# Side chains at a nanobody interface with an NTF2 domain

The target was an NTF2 domain-containing protein from Mycosphaerellaceae.

Target sequence: MAAEKIVELTDAELTKVATETAESFVDSFYTALHISRATVGTYYQAAVANEADAKRNLPFVCWNGEAYFSGTEFQKEFDKMPYFFLEVQSLNAHILNPCVSREGKKSHKEAERNVTISLQVSGYVRLFERKDGPMRGFADHIILTANKDTSKAGEGRQWVIQTQNFRFVV

Starting nanobody, numbered sequentially along the chain: QVKLEESGGGLVQAGGSLRLSCAASGRIDSDYVMGWFRQTPGKERELVAAIELSNGSTHYADSVKGRFTISRDNAKSTVYLQMNSLKPEDTAVYYCAAASFFPSNVYWGPGTQVTVSS

Co-folded model of the target and the binder:
């Protein structure tokens, strides 16, 4: 027996999923950028080639104008960068695709993971020192997707980056 | 393309002073921040002090404020760390660093040992 629920999440439910997921992810991800730098590559989805157009390969990471197509590739370049301390000042989150897969019948919990979430993040970044280091603004636009590589419930990351456009702001 | 070389480390008794120097060779423009980090075994590097080359603004870790002073000599492409009132907990390898936002680059020196005996 599959307990099925024909799931059409309400607008309120979609908003709640987007908000709660985004807050948790942003806290984890931006903290990792300066405390757990070796783990940063794990925040990205597994690489998926687009046979028709390699420029549409996922994940797509644009960091200050440079493109990367895997967490591993980005991690190698990130390891060369100075220590950044990012403080998030603004987060806007909304559901981008409310139904990624229409196959099968999904429980309410499965429907909540069957979405993509758009994040717009901005704030400040400091070099060298969190509190008083030299400062610039930053903006980061992220699309989150549910992590399909989780082997067991509760293991590893539940949400991963599908696309990102990060930049320092003058 | 930038090389950093520290000097001035050594052994000193608690309450004493040392002055570290970091000479930069290669191109360092005004967008760089230069500074000092320190590391003890089993711990991550922590910032000690930094100075922005564009405007001379200084930055200090709370643990060293009032005791350490960072300064620069732009004509010699050198930054200095004057360390006064040294304590045993200041014992670490001290690394000079130079970094910029654009491009996002960092350069490190090889490090110099500072040992403060009680």
């Amino acid at each position: 027996m599959a307990a099925e629920k024909i799931v059409e999440l309400t607008d309120a439910e979609l908003t709640k999923v987007a908000t709660e997921t985004a807050e948790s992810f942003v806290d984890s991800f931006y903290t990792a950028l300066h405390i757990s730098r070796a783990t940063v590559g794990t925040y990205y989805q597994a690489a998926v080639a687009n046979e028709a157009d390699a420029k549409r390969n996922l994940p797509f990471v644009c960091w200050n104008g440079e493109a990367y197509f895997s967490g591993t590739e980005f991690q190698k370049e990130f390891d060369k960068m100075p220590y950044f301390f990012l403080e998030v000042q603004s987060l806007n989150a909304h559901i981008l695709n409310p139904c990624v897969s229409r196959e099968g019948k999904k429980s309410h919990k499965e429907a909540e993971r069957n979405v993509t979430i758009s994040l717009q993040v901005s704030g400040y970044v400091r070099l060298f020192e969190r509190k008083d280091g030299p400062m610039r603004g930053f903006a980061d636009h992220i699309i989150l997707t549910a992590n399909k590589d989780t082997s067991k419930a509760g293991e590893g990351r539940q949400w991963v980056i599908q696309t990102q456009n990060f930049r320092f702001v003058v | 393309q930038v090389k950093l070389e520290e000097s001035g480390g050594g052994l000193v008794q608690a309450g004493g002073s040392l002055r570290l120097s970091c000479a930069a060779s290669g191109r360092i423009d005004s967008d760089y921040v230069m500074g000092w980090f320190r590391q003890t075994p089993g711990k991550e590097r922590e910032l000690v002090a930094a100075i922005e080359l564009s405007n001379g603004s200084t930055h200090y870790a709370d643990s060293v404020k009032g005791r350490f002073t960072i300064s620069r000599d732009n004509a010699k492409s050198t930054v200095y760390l004057q360390m006064n009132s040294l304590k045993p907990e200041d014992t670490a390898v001290y690394y000079c660093a130079a970094a910029s936002f654009f491009p996002s680059n960092v350069y490190w020196g090889p490090g110099t040992q500072v040992t403060v005996s009680s």

All structures and binding outcomes here were predicted from modelled interfaces, not measured.

## CDR3 against the target's strands

Let's begin with F101->I, in the nanobody's CDR3 loop. This variant underperformed the starting design, our reference, in silico. The phenylalanine had lain against a broad stretch of the target: F84, V125, L127, P134, M135, R136 and F168. With isoleucine, the binder could not be placed reliably. Both side chains are hydrophobic, so the reach and flat face of the ring probably mattered. F101 stayed.

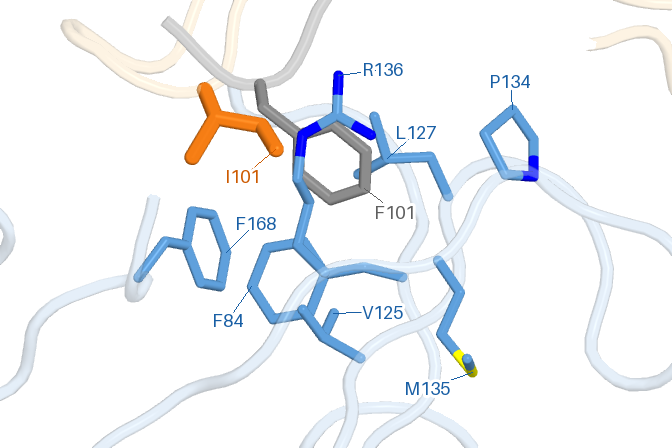
F101->I, with the old side chain in gray, the new one in orange, and target residues including F84, L127 and F168 in blue. Only one of the repeated predictions is pictured each time, with dashes for its possible hydrogen bonds; a bond that most other predictions lack is treated as absent in the text.

Further along CDR3 came S104->F, which outperformed the reference in silico. Serine had touched only the target's M81, whereas phenylalanine also reached P82, F84 and F168. Elsewhere, the binder's V33 picked up target L127. The ring appeared to cover a hydrophobic patch that a small polar side chain had left open, and this variant became the reference.

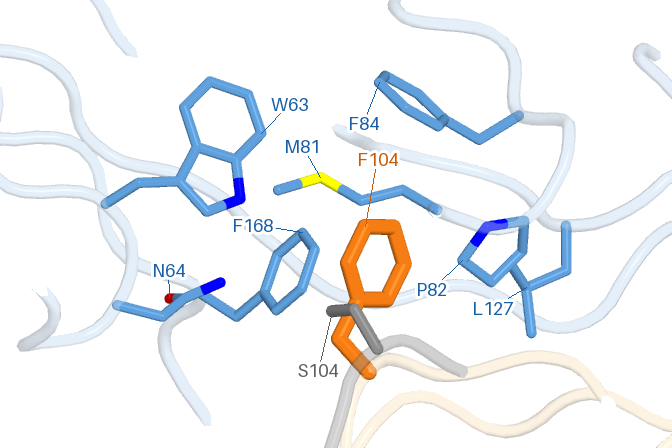
S104->F among target residues including M81, P82, F84 and F168.

At the same position, F104->V underperformed the new reference by a wide margin in silico. The ring had spanned target M81, P82, F84 and F168, but the valine variant had no dependable pose to compare. Presumably a short, branched side chain could not bridge that patch, however nonpolar it was.

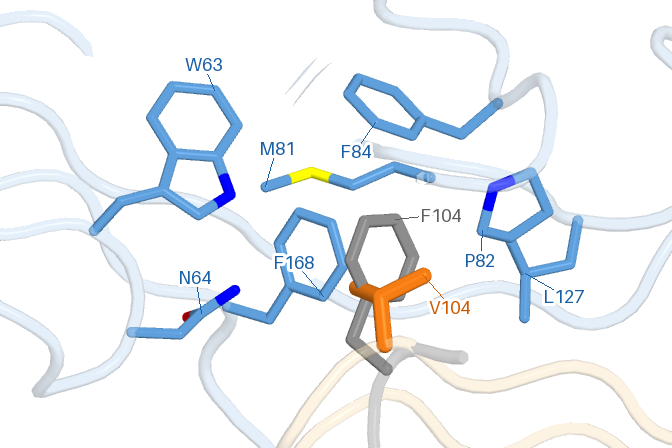
F104->V, shown with the target's M81, P82, F84 and F168.

The CDR3 mutation A99->R heavily underperformed in silico. Alanine had sat against the target's P82 and F128, and with arginine the model found no convincing arrangement of the complex. A likely reading is that a space suited to a methyl group could not take a long, charged side chain.

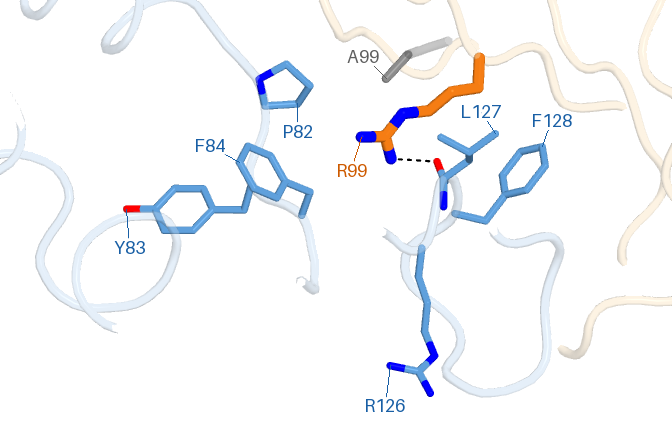
A99->R beside target residues including P82, Y83 and F128.

## CDR1 and CDR3 around the target's L127 and F128

Now to CDR1, where V33->D underperformed the reference severely in silico. Valine had rested on target L127, F128 and P134, all nonpolar. The aspartate variant's placement was too uncertain to read contacts from, but stripping water from a carboxylate among such neighbours would be expected to be costly.

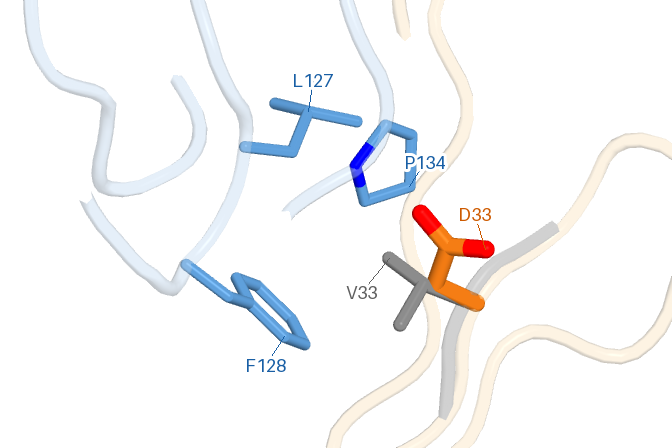
V33->D laid onto the earlier design's pose, with target L127, F128 and P134.

What about V33->H? It underperformed in silico too, though less drastically. Histidine kept the target's F128 and P134 but let go of L127. The binder's E52 also lost target P134, and its A99 lost target P82. A wider, more polar side chain may have nudged the neighbouring loops out of position.

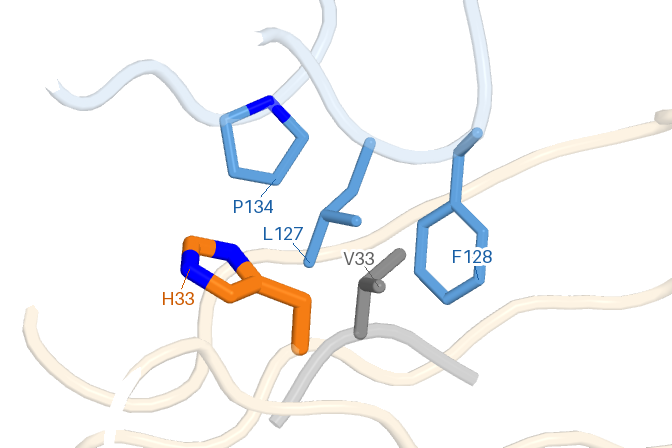
V33->H next to the target's L127, F128 and P134.

Back in CDR3, V106->M performed on a par with the reference in silico. Valine had touched target P82, and the longer methionine reached F128 as well. Meanwhile, the binder's V33 lost its contact with target L127. The gain and the loss may have cancelled, and V106 was retained.

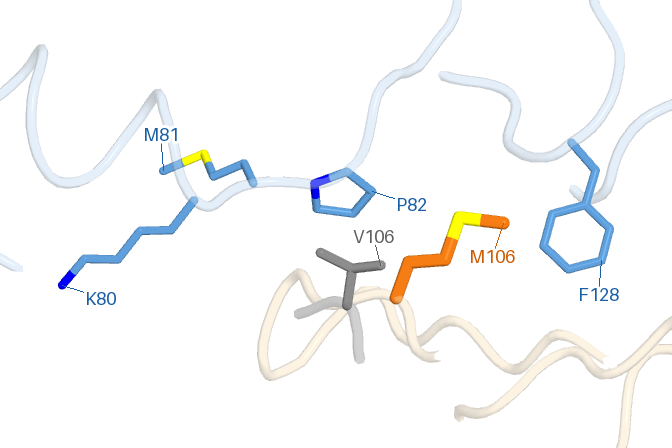
V106->M with target K80, M81, P82 and F128.

With S100->V, also in CDR3, the design greatly underperformed in silico. Serine had only grazed the target's P82 and L127, and valine made no consistent contact at all. Those contacts did not explain so large an effect. One possibility is that serine supported a loop shape that positioned its neighbours, A99 and F101.

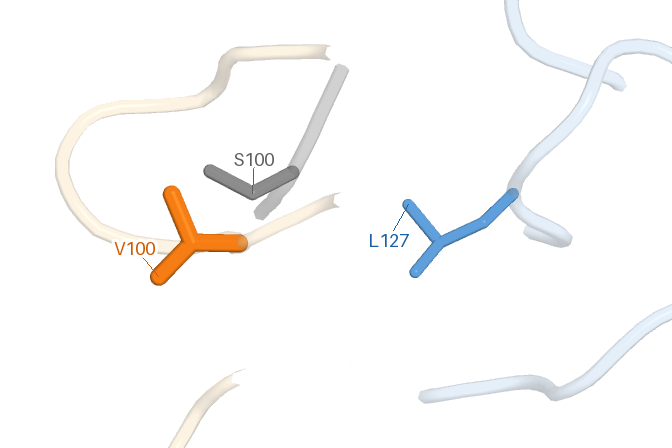
S100->V near the target's L127.

The next CDR3 variant, F102->L, underperformed in silico. Phenylalanine had leaned on the target's strand residues R136 and F168. Leucine met the loop residue N64 instead, and the binder's V33 lost target L127. An aromatic face can pair well with both an arginine and another ring, which leucine probably could not imitate.

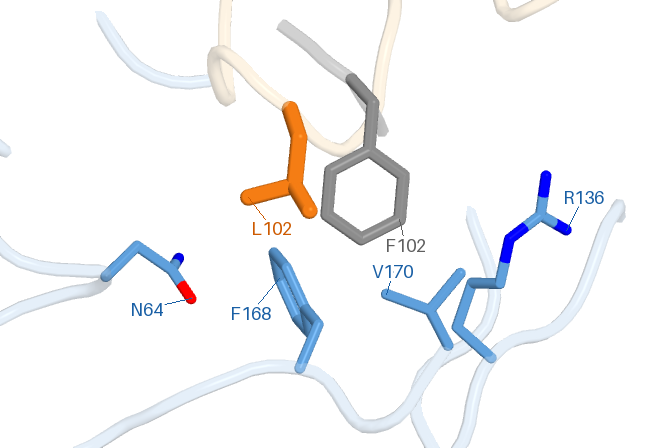
F102->L among target N64, R136, F168 and V170.

Returning to CDR1, V33->I outperformed the reference in silico. Isoleucine touched the same target residues as valine, L127, F128 and P134, so no new partner accounted for the result. Its extra carbon may simply have filled the space more snugly while keeping valine's branched, nonpolar character. The reference now carried V33->I + S104->F.

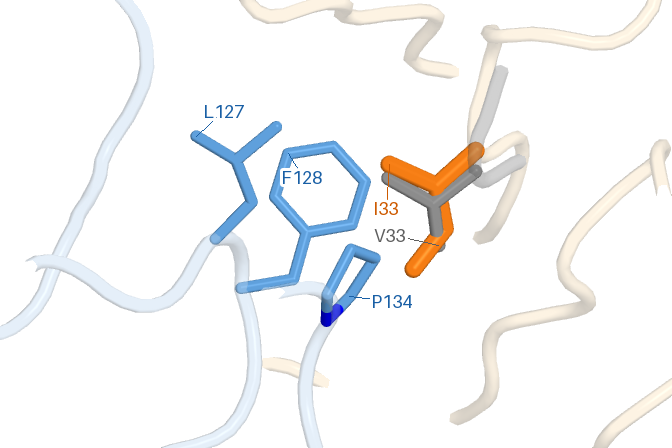
V33->I alongside target L127, F128 and P134.

From there, I33->Y underperformed sharply in silico. Tyrosine held on to only P134 of the target, giving up L127 and F128. As with histidine, the binder's E52 lost target P134 and its A99 lost target P82. That both rings brought the same losses suggested a site with room for a modest aliphatic side chain and little more.

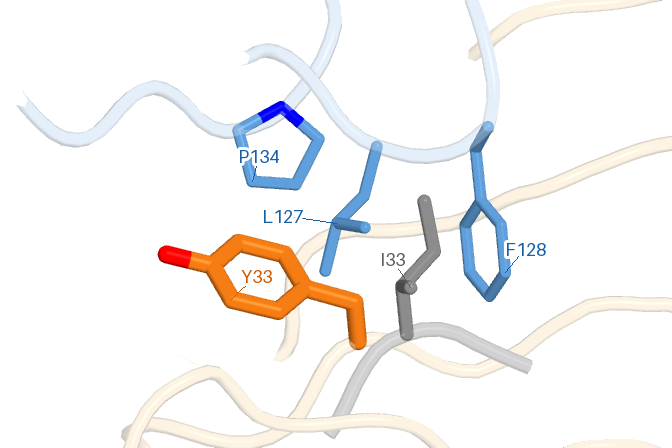
I33->Y, shown with the target's L127, F128 and P134.

## The CDR3 positions facing the target's F168

Next came F104->T, and in silico it underperformed by a large margin. In the current reference, the ring touched target M81, P82, F84, L127 and F168, of which threonine kept only P82.

The surrounding contacts shifted as well. The binder's E52 formed a salt bridge with target R136, its A50 gained target F128, and its I33 lost target L127. Binder H59 traded the target's E129 and D132 for P134. Even a new salt bridge apparently could not make up for the missing hydrophobic packing.

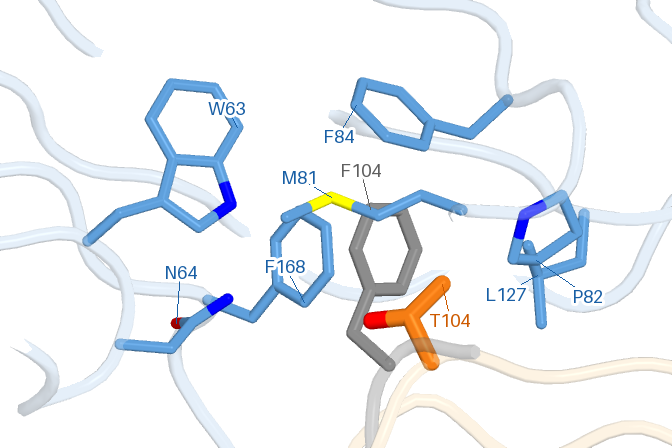
F104->T with target residues including M81, P82, F84, L127 and F168.

F104->Y, which added just a hydroxyl to the ring, also underperformed the reference dramatically in silico. No trustworthy pose emerged, so the fate of the ring's contacts was unclear. The largely nonpolar patch around target F84, L127 and F168 may have offered the hydroxyl neither room nor a hydrogen-bond partner.

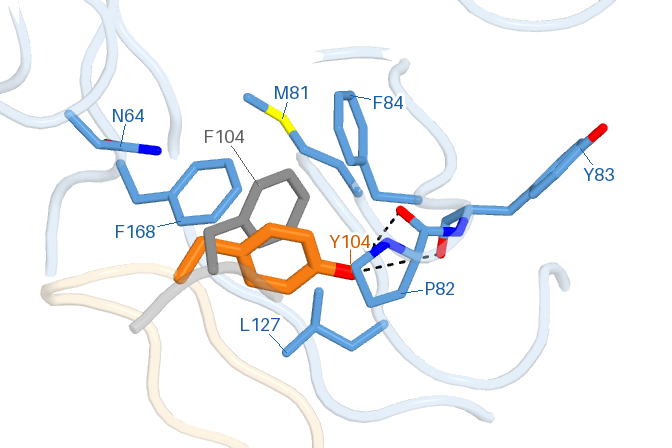
F104->Y amid target residues including M81, F84, L127 and F168.

The same exchange nearby, F102->Y, underperformed in silico, though not as badly. Tyrosine stayed against the target's F168 but lost R136. Leucine had lost that arginine too, hinting that a plain phenyl ring was the best of the three at lying against both partners.

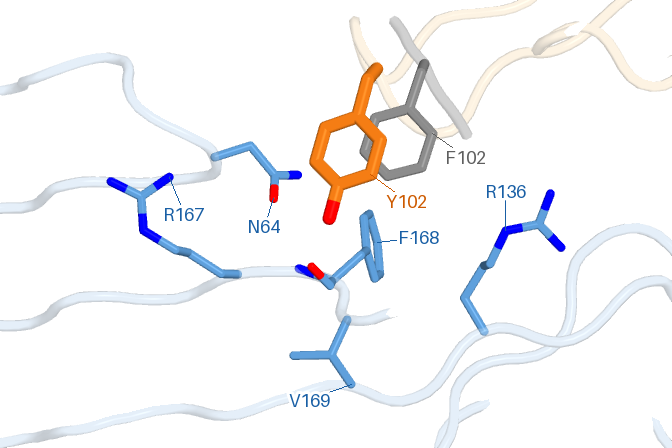
F102->Y near target residues including N64, R136 and F168.

## CDR2, CDR3 and the target's loops

In CDR2, the E52->F variant underperformed the reference in silico. Glutamate had touched target P134, and phenylalanine added the adjacent G133, so more contact did not mean a better prediction. This target loop also carried the acidic E129 and D132, and may have been a poor setting for a purely hydrophobic ring.

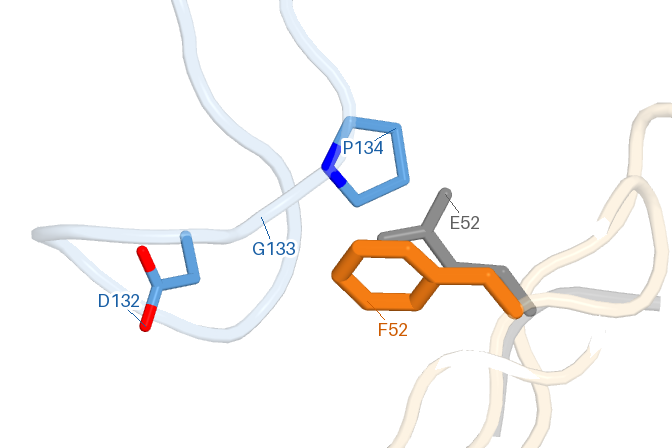
E52->F beside the target's D132, G133 and P134.

At the base of CDR3, A97->Y underperformed steeply in silico. Alanine and tyrosine both touched target F128, but with tyrosine present, the binder's I33 lost both L127 and F128 of the target. Binder H59 left target E129, met G133 and P134, and hydrogen-bonded to the backbone of D132. The bulky ring seemed to have crowded I33 off its partners, at a cost that those gains did not repay.

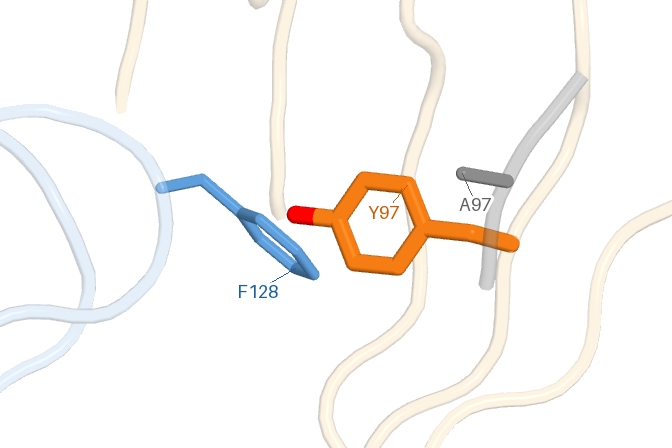
A97->Y with the target's F128.

Another CDR2 mutation, E52->H, outperformed the reference in silico. Like phenylalanine, histidine kept target P134 and added G133, but it also made a hydrogen bond to E129. That polar pairing plausibly distinguished the two rings, and removing a negative charge near an acidic loop may have contributed.

Elsewhere, the binder's F101 gained target R126 while losing P134 and M135, its I33 lost target P134, and its V106 gained target F128. H52 was carried into the reference.

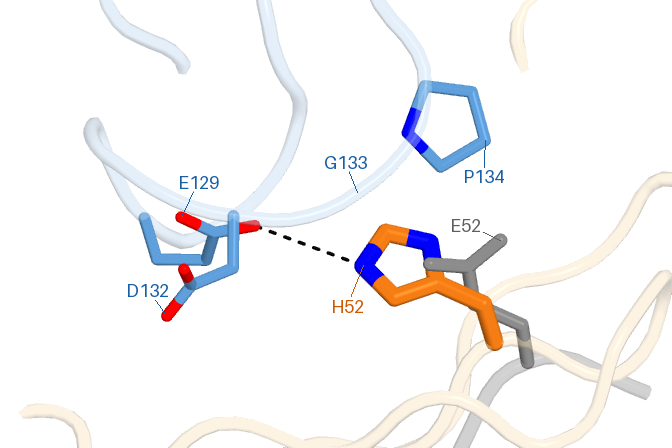
E52->H among target E129, D132, G133 and P134.

On this background, the CDR3 mutation F104->Y was tested again, and again it underperformed heavily in silico. Phenylalanine had still been nestled against target M81, P82, F84, L127 and F168, whereas the tyrosine variant could not be positioned with confidence. The change in CDR2 had apparently done nothing to accommodate a hydroxyl there.

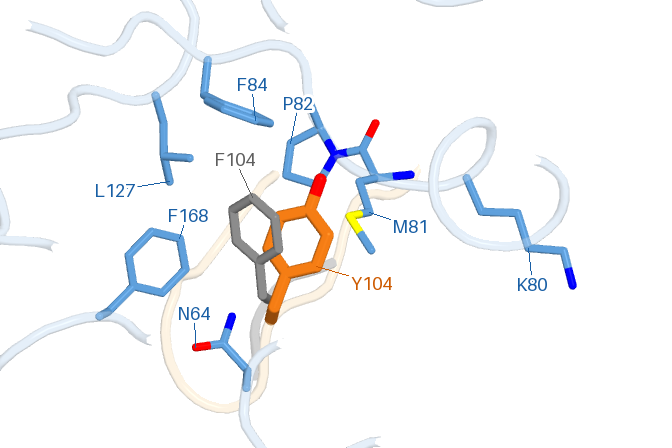
F104->Y laid onto the earlier design's pose, with target residues including M81, F84, L127 and F168.

## The interface as a whole

The best design overall carried V33->I + E52->H + S104->F. It far outperformed the starting nanobody in silico, and its interface was predicted with moderate confidence.

Final sequence: QVKLEESGGGLVQAGGSLRLSCAASGRIDSDYIMGWFRQTPGKERELVAAIHLSNGSTHYADSVKGRFTISRDNAKSTVYLQMNSLKPEDTAVYYCAAASFFPFNVYWGPGTQVTVSS

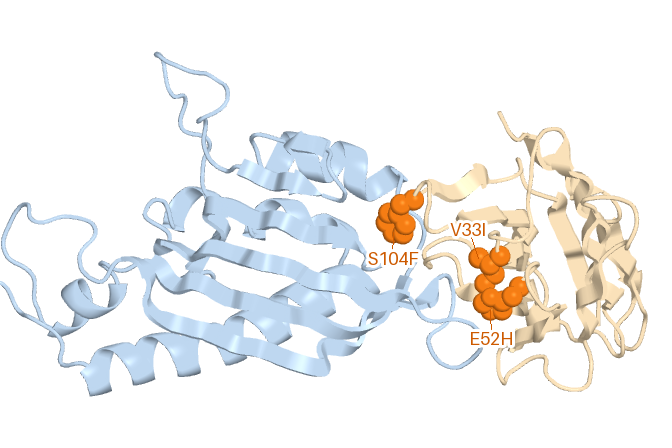
The whole final complex, with the target in pale blue, the binder in pale orange, and the side chains changed by V33->I + E52->H + S104->F as orange spheres.

So what did this target want from a binder? Above all, the predictions favored phenylalanines in CDR3. Binder F104 covered the target's M81, P82, F84, L127 and F168. Binder F101 lay across target V125, R126, L127, R136 and F168, and binder F102 shared the last two of these. Every replacement tried at those positions lowered predicted binding, most sharply at 104.

Around the target's F128, the predictions favored compact nonpolar side chains: isoleucine at binder position 33 and alanines at 97 and 99. The binder's framework residues F37 and L47 also touched that ring, though they were never varied, and position 106 accepted either valine or methionine. Toward the target's acidic loop the preference turned polar, with binder H52 hydrogen-bonding to target E129 and binder H59 to target D132.

The choices to avoid in the binder, by these predictions, were a negative charge or a ring at 33, bulk at 97 or 99, small side chains or tyrosine at 104, and a purely hydrophobic ring at 52. They also favored keeping serine over valine at 100, even though it hardly met the target.